The target is a conserved plasmid protein from Treponema primitia: MGYEIRFLDSALEDVDSIIVYLSQFYPSTPQKFLDALERCTVNLKNNPVMYALYPDNPAFRRVVLSDYLVFYKVDEEKSLVEIYRILHGSRNLSQNIPEQGSQ

The starting binder is a nanobody (VHH) of 125 residues: EVQLVESGGGLVQPGGSLRLSCAASGFTNSDASMAWFRQAPGKEREGVSGIDTDSGTTYYADSVKGRFTISSDNAKNTVYLQMNSLRPEDTAVYYCARSKLYGVDSLRTRLYPYWGKGTLVTVSS

Structure prediction before any mutation:
């Protein structure tokens, strides 16, 4: 009876874009990414605080998944892990991660 | 070998009902986001309804809310689509699809790498 995993629409848009990008390489490359992401969600379901807080915005925790970074929050009251973004590690993360205190 | 097999399509009059079934086999992970899509002749494939078998969360395209009900029998690895009050515009090939992920509440086709061959639903007098 672990945590519920939910991908926010922004994260699903990220996944969709990543699949498009990876499809130009070997046919197995998008599948390997999805397999890794699946394993990540199983780990989060069982131990949602397993990964460190993201120092630049500690509202988020960060998982390193090959060349990608998964940003998520844990709602302990709802036993819910919300996956917000999945970004390539070379991207400018400060411009792609919502800052705490939304204006 | 992973497989999704749809059944239950057919010819029905407007106002009628059909129940589609999608049996999944060969998947090692029993929990997933599963969905029904449809494609009418000359149109793009569109999402109809989805279910996350882990949380039980369901979602529907606006055009089918109140008429269609998605459900799952996790013990049988089967997802159902109860279609009531059918209209001629519901005529399409209906496809079952499965994501590798759970917690997906989206009808974006690219998020579903596994697809059945489809079952034809015709709504006509």
């Amino acid at each position: 009876m672990g945590y519920e995993i939910r991908f926010l629409d922004s994260a699903l848009e990220d996944v969709d874009s990543i699949i498009v990008y990876l499809s130009q390489f070997y046919p197995s490359t998008p599948q390997k990414f999805l397999d890794a992401l699946e394993r990540c969600t199983v780990n989060l379901k069982n131990n949602p605080v397993m990964y460190a807080l993201y120092p630049d915005n500690p509202a988020f925790r960060r998982v390193v998944l090959s060349d990608y970074l998964v940003f998520y929050k844990v709602d302990e009251e709802k036993s819910l892990v919300e996956i917000y973004r999945i970004l390539h590690g070379s991207r400018n993360l400060s411009q792609n991660i919502p800052e705490q205190g939304s204006q | 070998e992973v497989q999704l097999v749809e059944s239950g399509g057919g010819l029905v009059q407007p106002g009628g009902s059909l129940r589609l079934s999608c049996a999944a086999s060969g998947f090692t992970n029993s929990d997933a986001s599963m969905a029904w899509f449809r494609q009418a002749p000359g149109k793009e494939r569109e999402g109809v309804s989805g279910i996350d078998t882990d949380s039980g969360t369901t979602y529907y395209a606006d055009s089918v809310k109140g008429r269609f009900t998605i459900s799952s029998d996790n013990a049988k690895n089967t997802v159902y689509l109860q279609m009531n009050s059918l209209r001629p515009e519901d005529t399409a090939v209906y496809y079952c699809a499965r994501s590798k992920l759970y917690g997906v509440d989206s009808l974006r086709t690219r998020l579903y790498p596994y697809w059945g061959k489809g079952t034809l639903v015709t709504v006509s007098s």

The site centres on a hydrophobic patch, where target Ile5 and Phe7, on a strand, meet the helical residues Leu12, Val15, Leu34 and Leu37. Around it lie the target's acidic Asp9, Asp16, Asp35 and Glu38 and its basic Lys45. The binder covers the patch with CDR3, while CDR1 and CDR2 touch the rim. Numbering is sequential along each chain and follows no antibody scheme. All structures and outcomes here come from computation, not from experiment.

The first mutant combines Asp105Glu and Arg110Gly in CDR3 and ranks far lower than the starting design. Originally, Arg110 forms a salt bridge with target Asp16 and lies against target Ile19 and Val20, whereas Asp105 only grazes the surface. The mutant cannot be placed reliably. Losing the arginine side chain is a plausible cause, though the two replacements are not separated.

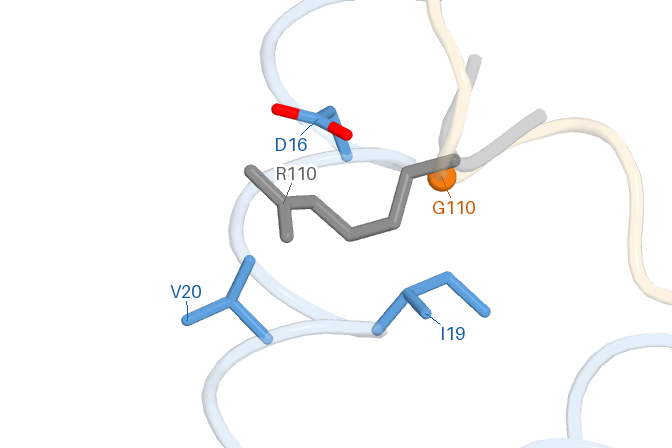
Arg110Gly beside target Asp16, Ile19 and Val20, with the old side chain gray, the new one orange and target residues blue. Only one of the repeated predictions is pictured each time, with dashes for its possible hydrogen bonds; only those that persist from model to model count as bonds in the text.

Tyr102Ile, alone, ranks higher than the start and becomes the best design so far. Both side chains rest against target Ile5 and Lys45, so the contacts do not explain the gain. A compact aliphatic group may simply fit this edge of the patch more easily than a phenol ring.

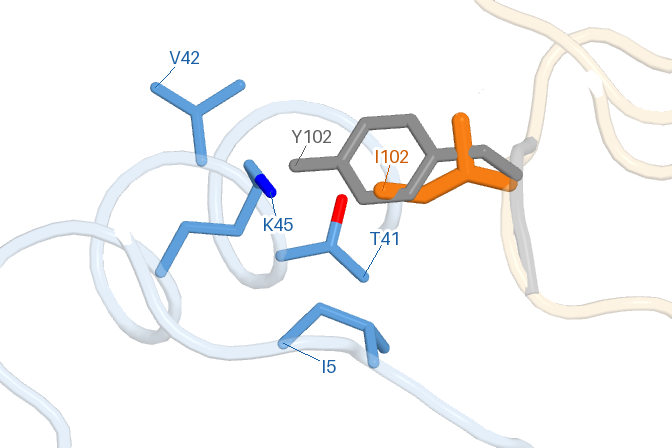
Tyr102Ile with target Ile5, Thr41, Val42 and Lys45.

Adding Lys100Gly and Leu101Phe gives a mutant that ranks lower, and it is set aside. Phe101 keeps the leucine's contacts with target Phe7, Leu37 and Glu38 and also reaches target Leu34. Gly100 gives up the lysine's packing against that leucine and its salt bridge to target Asp35. Binder Pro113 and Tyr114 gain contacts, while Ile102 leaves target Lys45. The losses apparently outweigh the gains in this background.

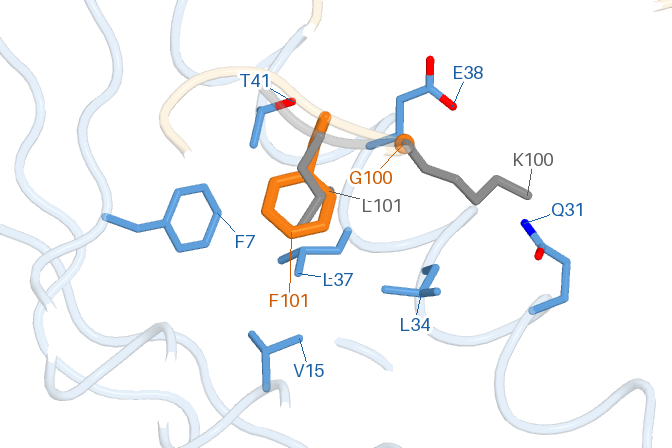
Leu101Phe and Lys100Gly with target Phe7, Leu34, Leu37 and Glu38.

With Asp52Asn, Leu101Phe and Arg110Asn, the design ranks higher than the best so far, and all three are carried forward. Phe101 retains the leucine's partners and extends to target Leu12, Val15, Leu34 and Thr41, suggesting that the ring fills the space between the helices more completely. Asn110 trades the salt bridge with target Asp16 for a hydrogen bond, and Asn52 in CDR2 makes no lasting contact. The binder backbone gains a hydrogen bond from Ile102 to target Thr41 and loses one from Gly103 to target Phe7.

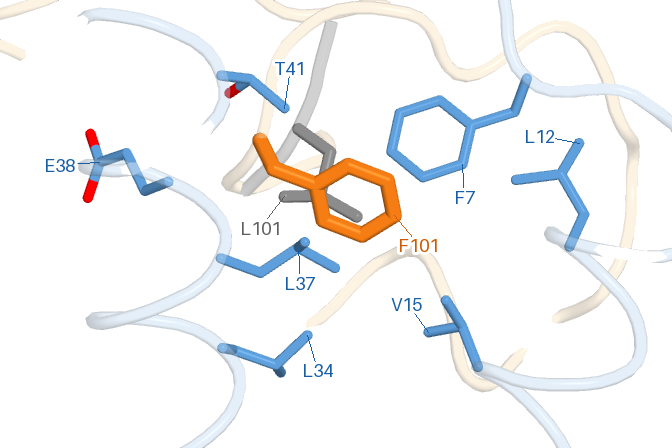
Leu101Phe among target Phe7, Leu12, Val15, Leu34 and Leu37.

The mutant carrying Ile102Gln, Arg108Trp and Leu111Tyr ranks far lower. In the best design so far, Ile102 sits against target Ile5, Thr41 and Val42, Arg108 pairs with target Asp9 and Asp16, and Leu111 covers target Leu12 and Val15. No dependable binding mode emerges, perhaps because polar groups enter hydrophobic contacts just as a complementary charge is removed.

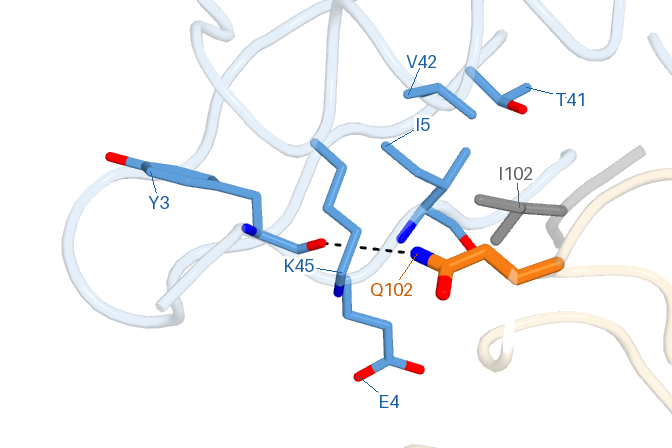
Ile102Gln with target Ile5, Thr41, Val42 and Lys45.

Asn110His with Leu111Trp also ranks far lower. His110 still touches target Ile19 but lacks the asparagine's hydrogen bond to target Asp16. Trp111 bonds to that aspartate instead and adds target Phe7 to the leucine's contacts. However, Phe101 loses target Leu12 and Lys100 loses packing against target Leu34 and Asp35, so the bulky indole may be displacing the rest of the loop.

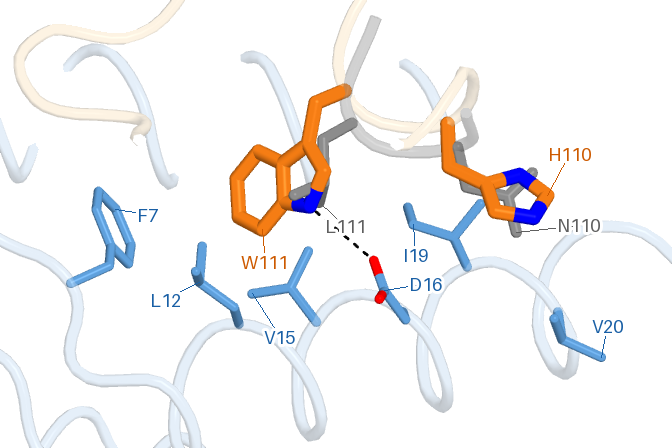
Leu111Trp and Asn110His with target Phe7, Leu12, Val15, Asp16 and Ile19.

Pairing Phe101Tyr with Gly103Asp places the design far lower, and its position on the target becomes uncertain. Tyrosine would bring a hydroxyl into the largely nonpolar surroundings of Phe101. Aspartate would put a charged side chain where Gly103 skims target Ile5 and Phe7. Either group could be costly to shield from water.

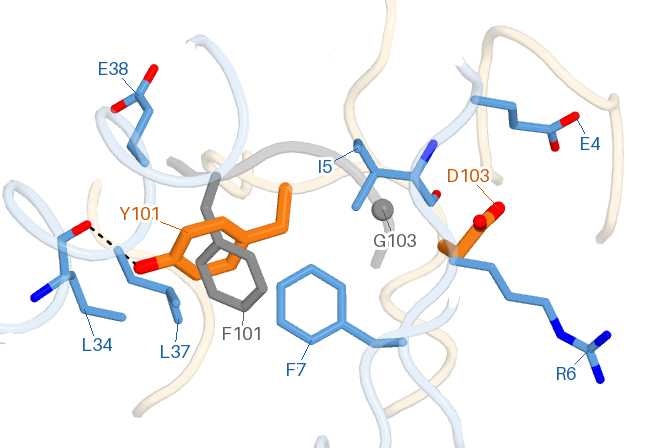
Phe101Tyr and Gly103Asp with target Ile5, Phe7, Leu34 and Leu37.

Thr53Leu together with the reversion Phe101Leu ranks lower. Position 53 in CDR2 has no persistent contact in either form. Leu101 no longer reaches target Leu12, Val15 or Thr41, and the backbone hydrogen bond at binder Ile102 gives way to the earlier one at Gly103. This supports a preference for phenylalanine at 101, although an indirect effect of Leu53 remains possible.

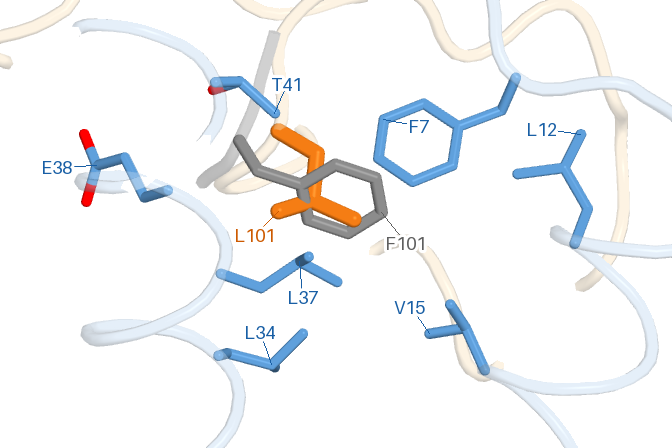
Phe101Leu with target Phe7, Leu12, Val15, Leu34 and Thr41.

A mutant with Ser55Ala, Ser106Thr and Asn110Tyr ranks far lower. Locally, little looks amiss: Ala55 loses only a glancing contact with target Glu4, Thr106 settles against target Leu12, and Tyr110 still hydrogen bonds to target Asp16 while reaching target Val15. Yet Phe101 loses both target Leu12 and Val15, and Ile102 loses its bond to target Thr41. The larger side chains may gain their contacts at the expense of the central ring.

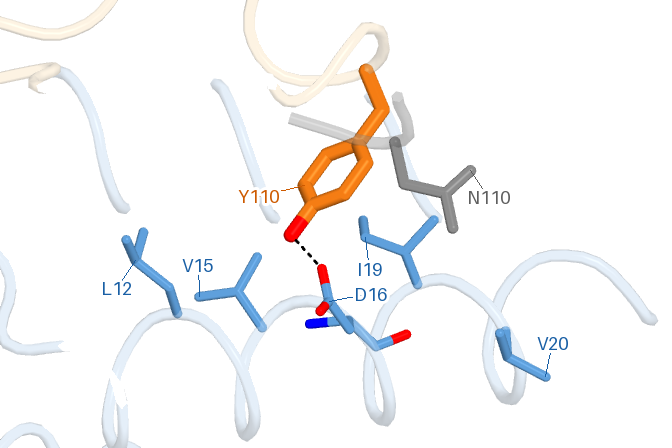
Asn110Tyr with target Val15, Asp16 and Ile19.

Thr109Leu leaves the ranking about unchanged and is not kept. Although it lies between CDR3 residues that touch the target, position 109 makes no stable contact with either side chain, so the added hydrophobic surface presumably has nothing to meet.

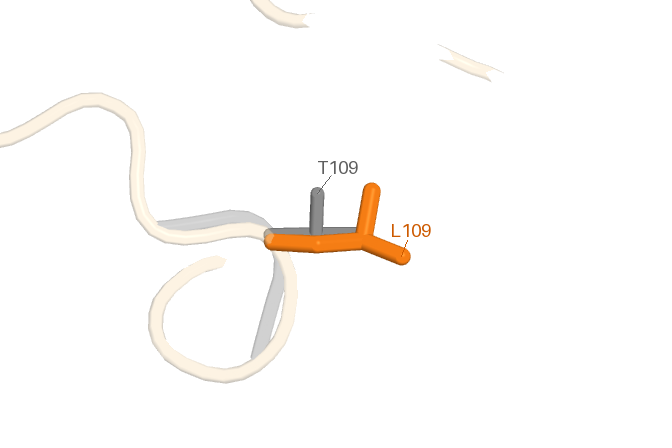
Thr109Leu, with no target residue near enough to be drawn.

Introducing Lys100Arg, Gly103Met and Pro113Asp sends the design far lower, with no trustworthy model of the complex. Arginine preserves the charge that Lys100 offers target Asp35. Methionine, however, needs room beside the target strand that glycine does not, and aspartate replaces a proline resting on target Leu34. Crowding and misplaced charge are both possible causes.

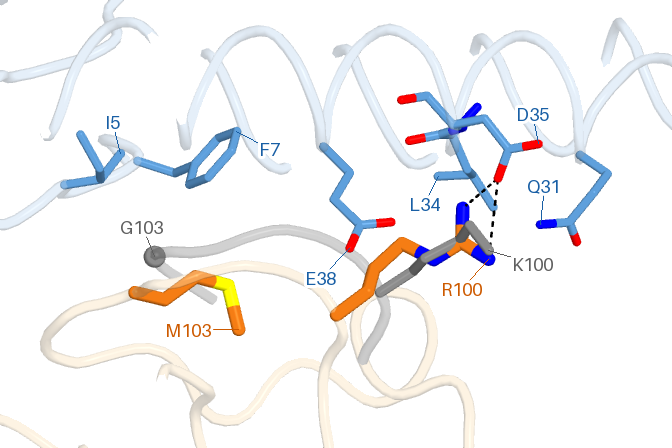
Lys100Arg and Gly103Met with target Ile5, Phe7, Leu34 and Asp35.

The combination of Ser106Tyr, Arg108Val and Pro113Arg likewise ranks far lower and has no well-defined placement. Valine cannot reproduce the salt bridges from Arg108 to target Asp9 and Asp16. Tyrosine adds bulk where Ser106 brushes target Leu12, and arginine puts a charge in place of the proline next to target Leu34. Their separate effects are unresolved.

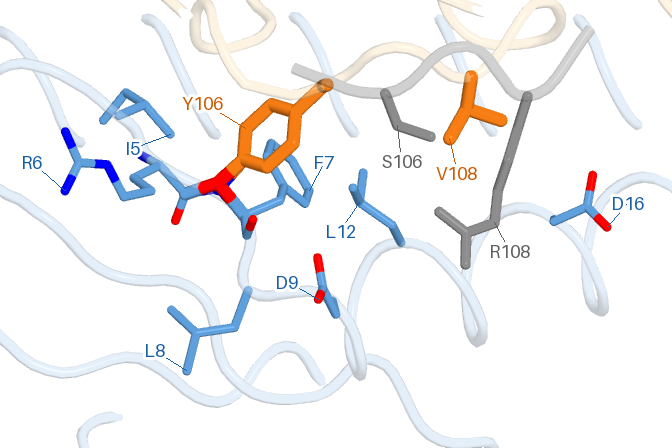
Arg108Val and Ser106Tyr with target Phe7, Asp9, Leu12 and Asp16.

Thr57Val, Lys100Asp and Leu111Asn together rank far lower, again without a reliable complex. Thr57 in CDR2 has no regular partner on the target. Asp100 would reverse the lysine's charge beside target Asp35 and Glu38, and Asn111 would present an amide to target Leu12 and Val15. Repulsion and lost hydrophobic packing are the likely costs.

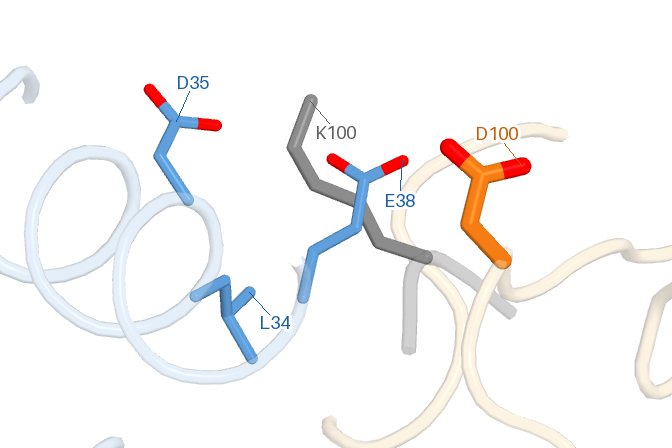
Lys100Asp, overlaid on the earlier design's pose, with target Leu34, Asp35 and Glu38.

Lys100Gly with Ser106Asp ranks higher and becomes the best design so far. Gly100 forfeits the salt bridge to target Asp35, but binder Arg98 now pairs with target Glu38, Tyr114 hydrogen bonds to target Gln31, and binder Asp31 meets target Lys45. Asp106 lies near the like-charged target Asp9, and Arg108 loses its salt bridge to target Asp16, so the contacts explain the gain only in part. Removing the lysine may let neighbouring residues approach. Since Lys100Gly also occurs in a lower-ranking mutant, any benefit seems to depend on context.

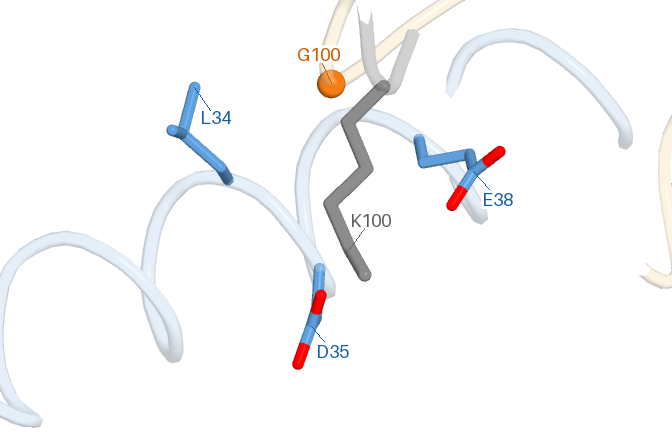
Lys100Gly with target Leu34, Asp35 and Glu38.

On this background, Asp31Gln and Arg98Tyr rank lower. Gln31 in CDR1 stays against target Lys45, but Tyr98 loses the salt bridge to target Glu38, which gains a hydrogen bond from binder Thr28. Phe101 also slips away from target Leu12 and Val15. The charge pair may therefore help to seat CDR3.

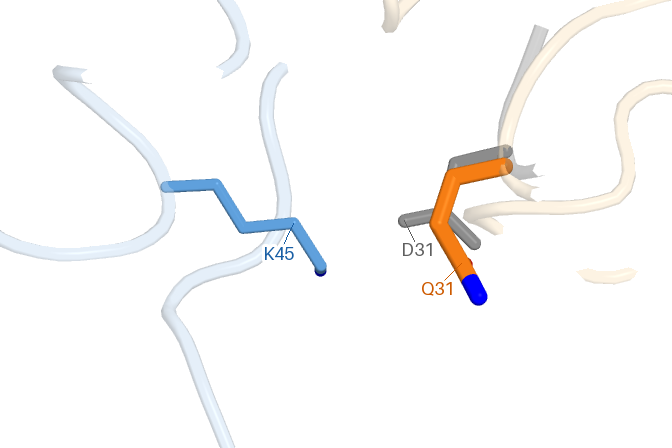
Asp31Gln with target Lys45.

The mutant bearing Thr28Leu, Phe101Trp and Leu111Gln ranks far lower and cannot be positioned with confidence. Thr28 in CDR1 has no consistent contact in the best design so far, whereas Phe101 and Leu111 both cover target Leu12 and Val15. Tryptophan may be too large for that space, and glutamine too polar.

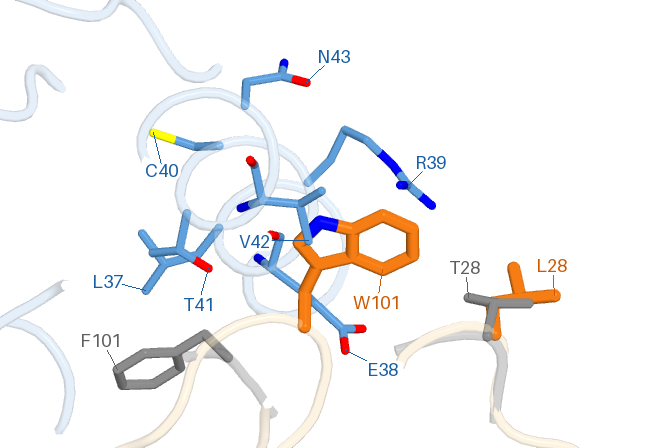
Phe101Trp and Thr28Leu, overlaid on the earlier design's pose, with target Leu37, Glu38, Thr41 and Val42.

The best design overall carries Asp52Asn, Lys100Gly, Leu101Phe, Tyr102Ile, Ser106Asp and Arg110Asn. It ranks far higher than the start, and its interface is predicted with confidence. Its sequence is: EVQLVESGGGLVQPGGSLRLSCAASGFTNSDASMAWFRQAPGKEREGVSGINTDSGTTYYADSVKGRFTISSDNAKNTVYLQMNSLRPEDTAVYYCARSGFIGVDDLRTNLYPYWGKGTLVTVSS

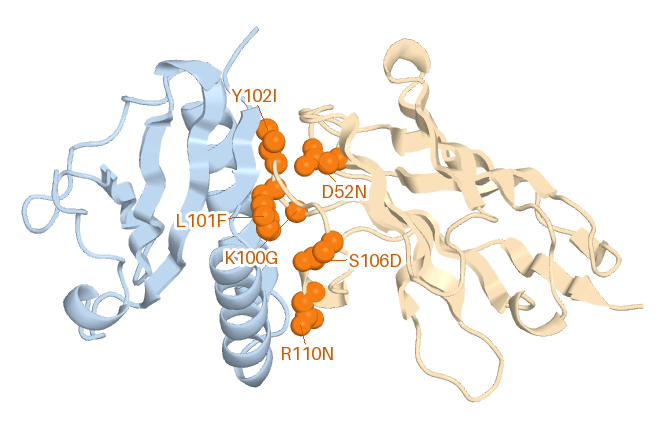
The whole complex, with the target pale blue, the binder pale orange and side chains that differ from the start as orange spheres.

The predictions favor a binder whose CDR3 fits the hydrophobic patch closely: phenylalanine at 101 between the target helices, isoleucine at 102 against target Ile5, Thr41 and Val42, and leucine at 111 over target Leu12 and Val15. At the acidic rim, they favor arginines at 98 and 108, facing target Glu38 and Asp9, and a small hydrogen-bonding residue at 110 for target Asp16. Gly103 and Pro113 appear worth retaining, while position 100 can do without its salt bridge in a suitable background.

The changes to avoid, by the same predictions, are polar or oversized side chains at 101 and 111, aromatic bulk at 106 and 110, and an acid at 100. Most of these preferences are inferred from mutants with several replacements, so each is tentative. Across the modelled complexes, new peripheral contacts do not compensate when Phe101 loses part of its hold on the patch.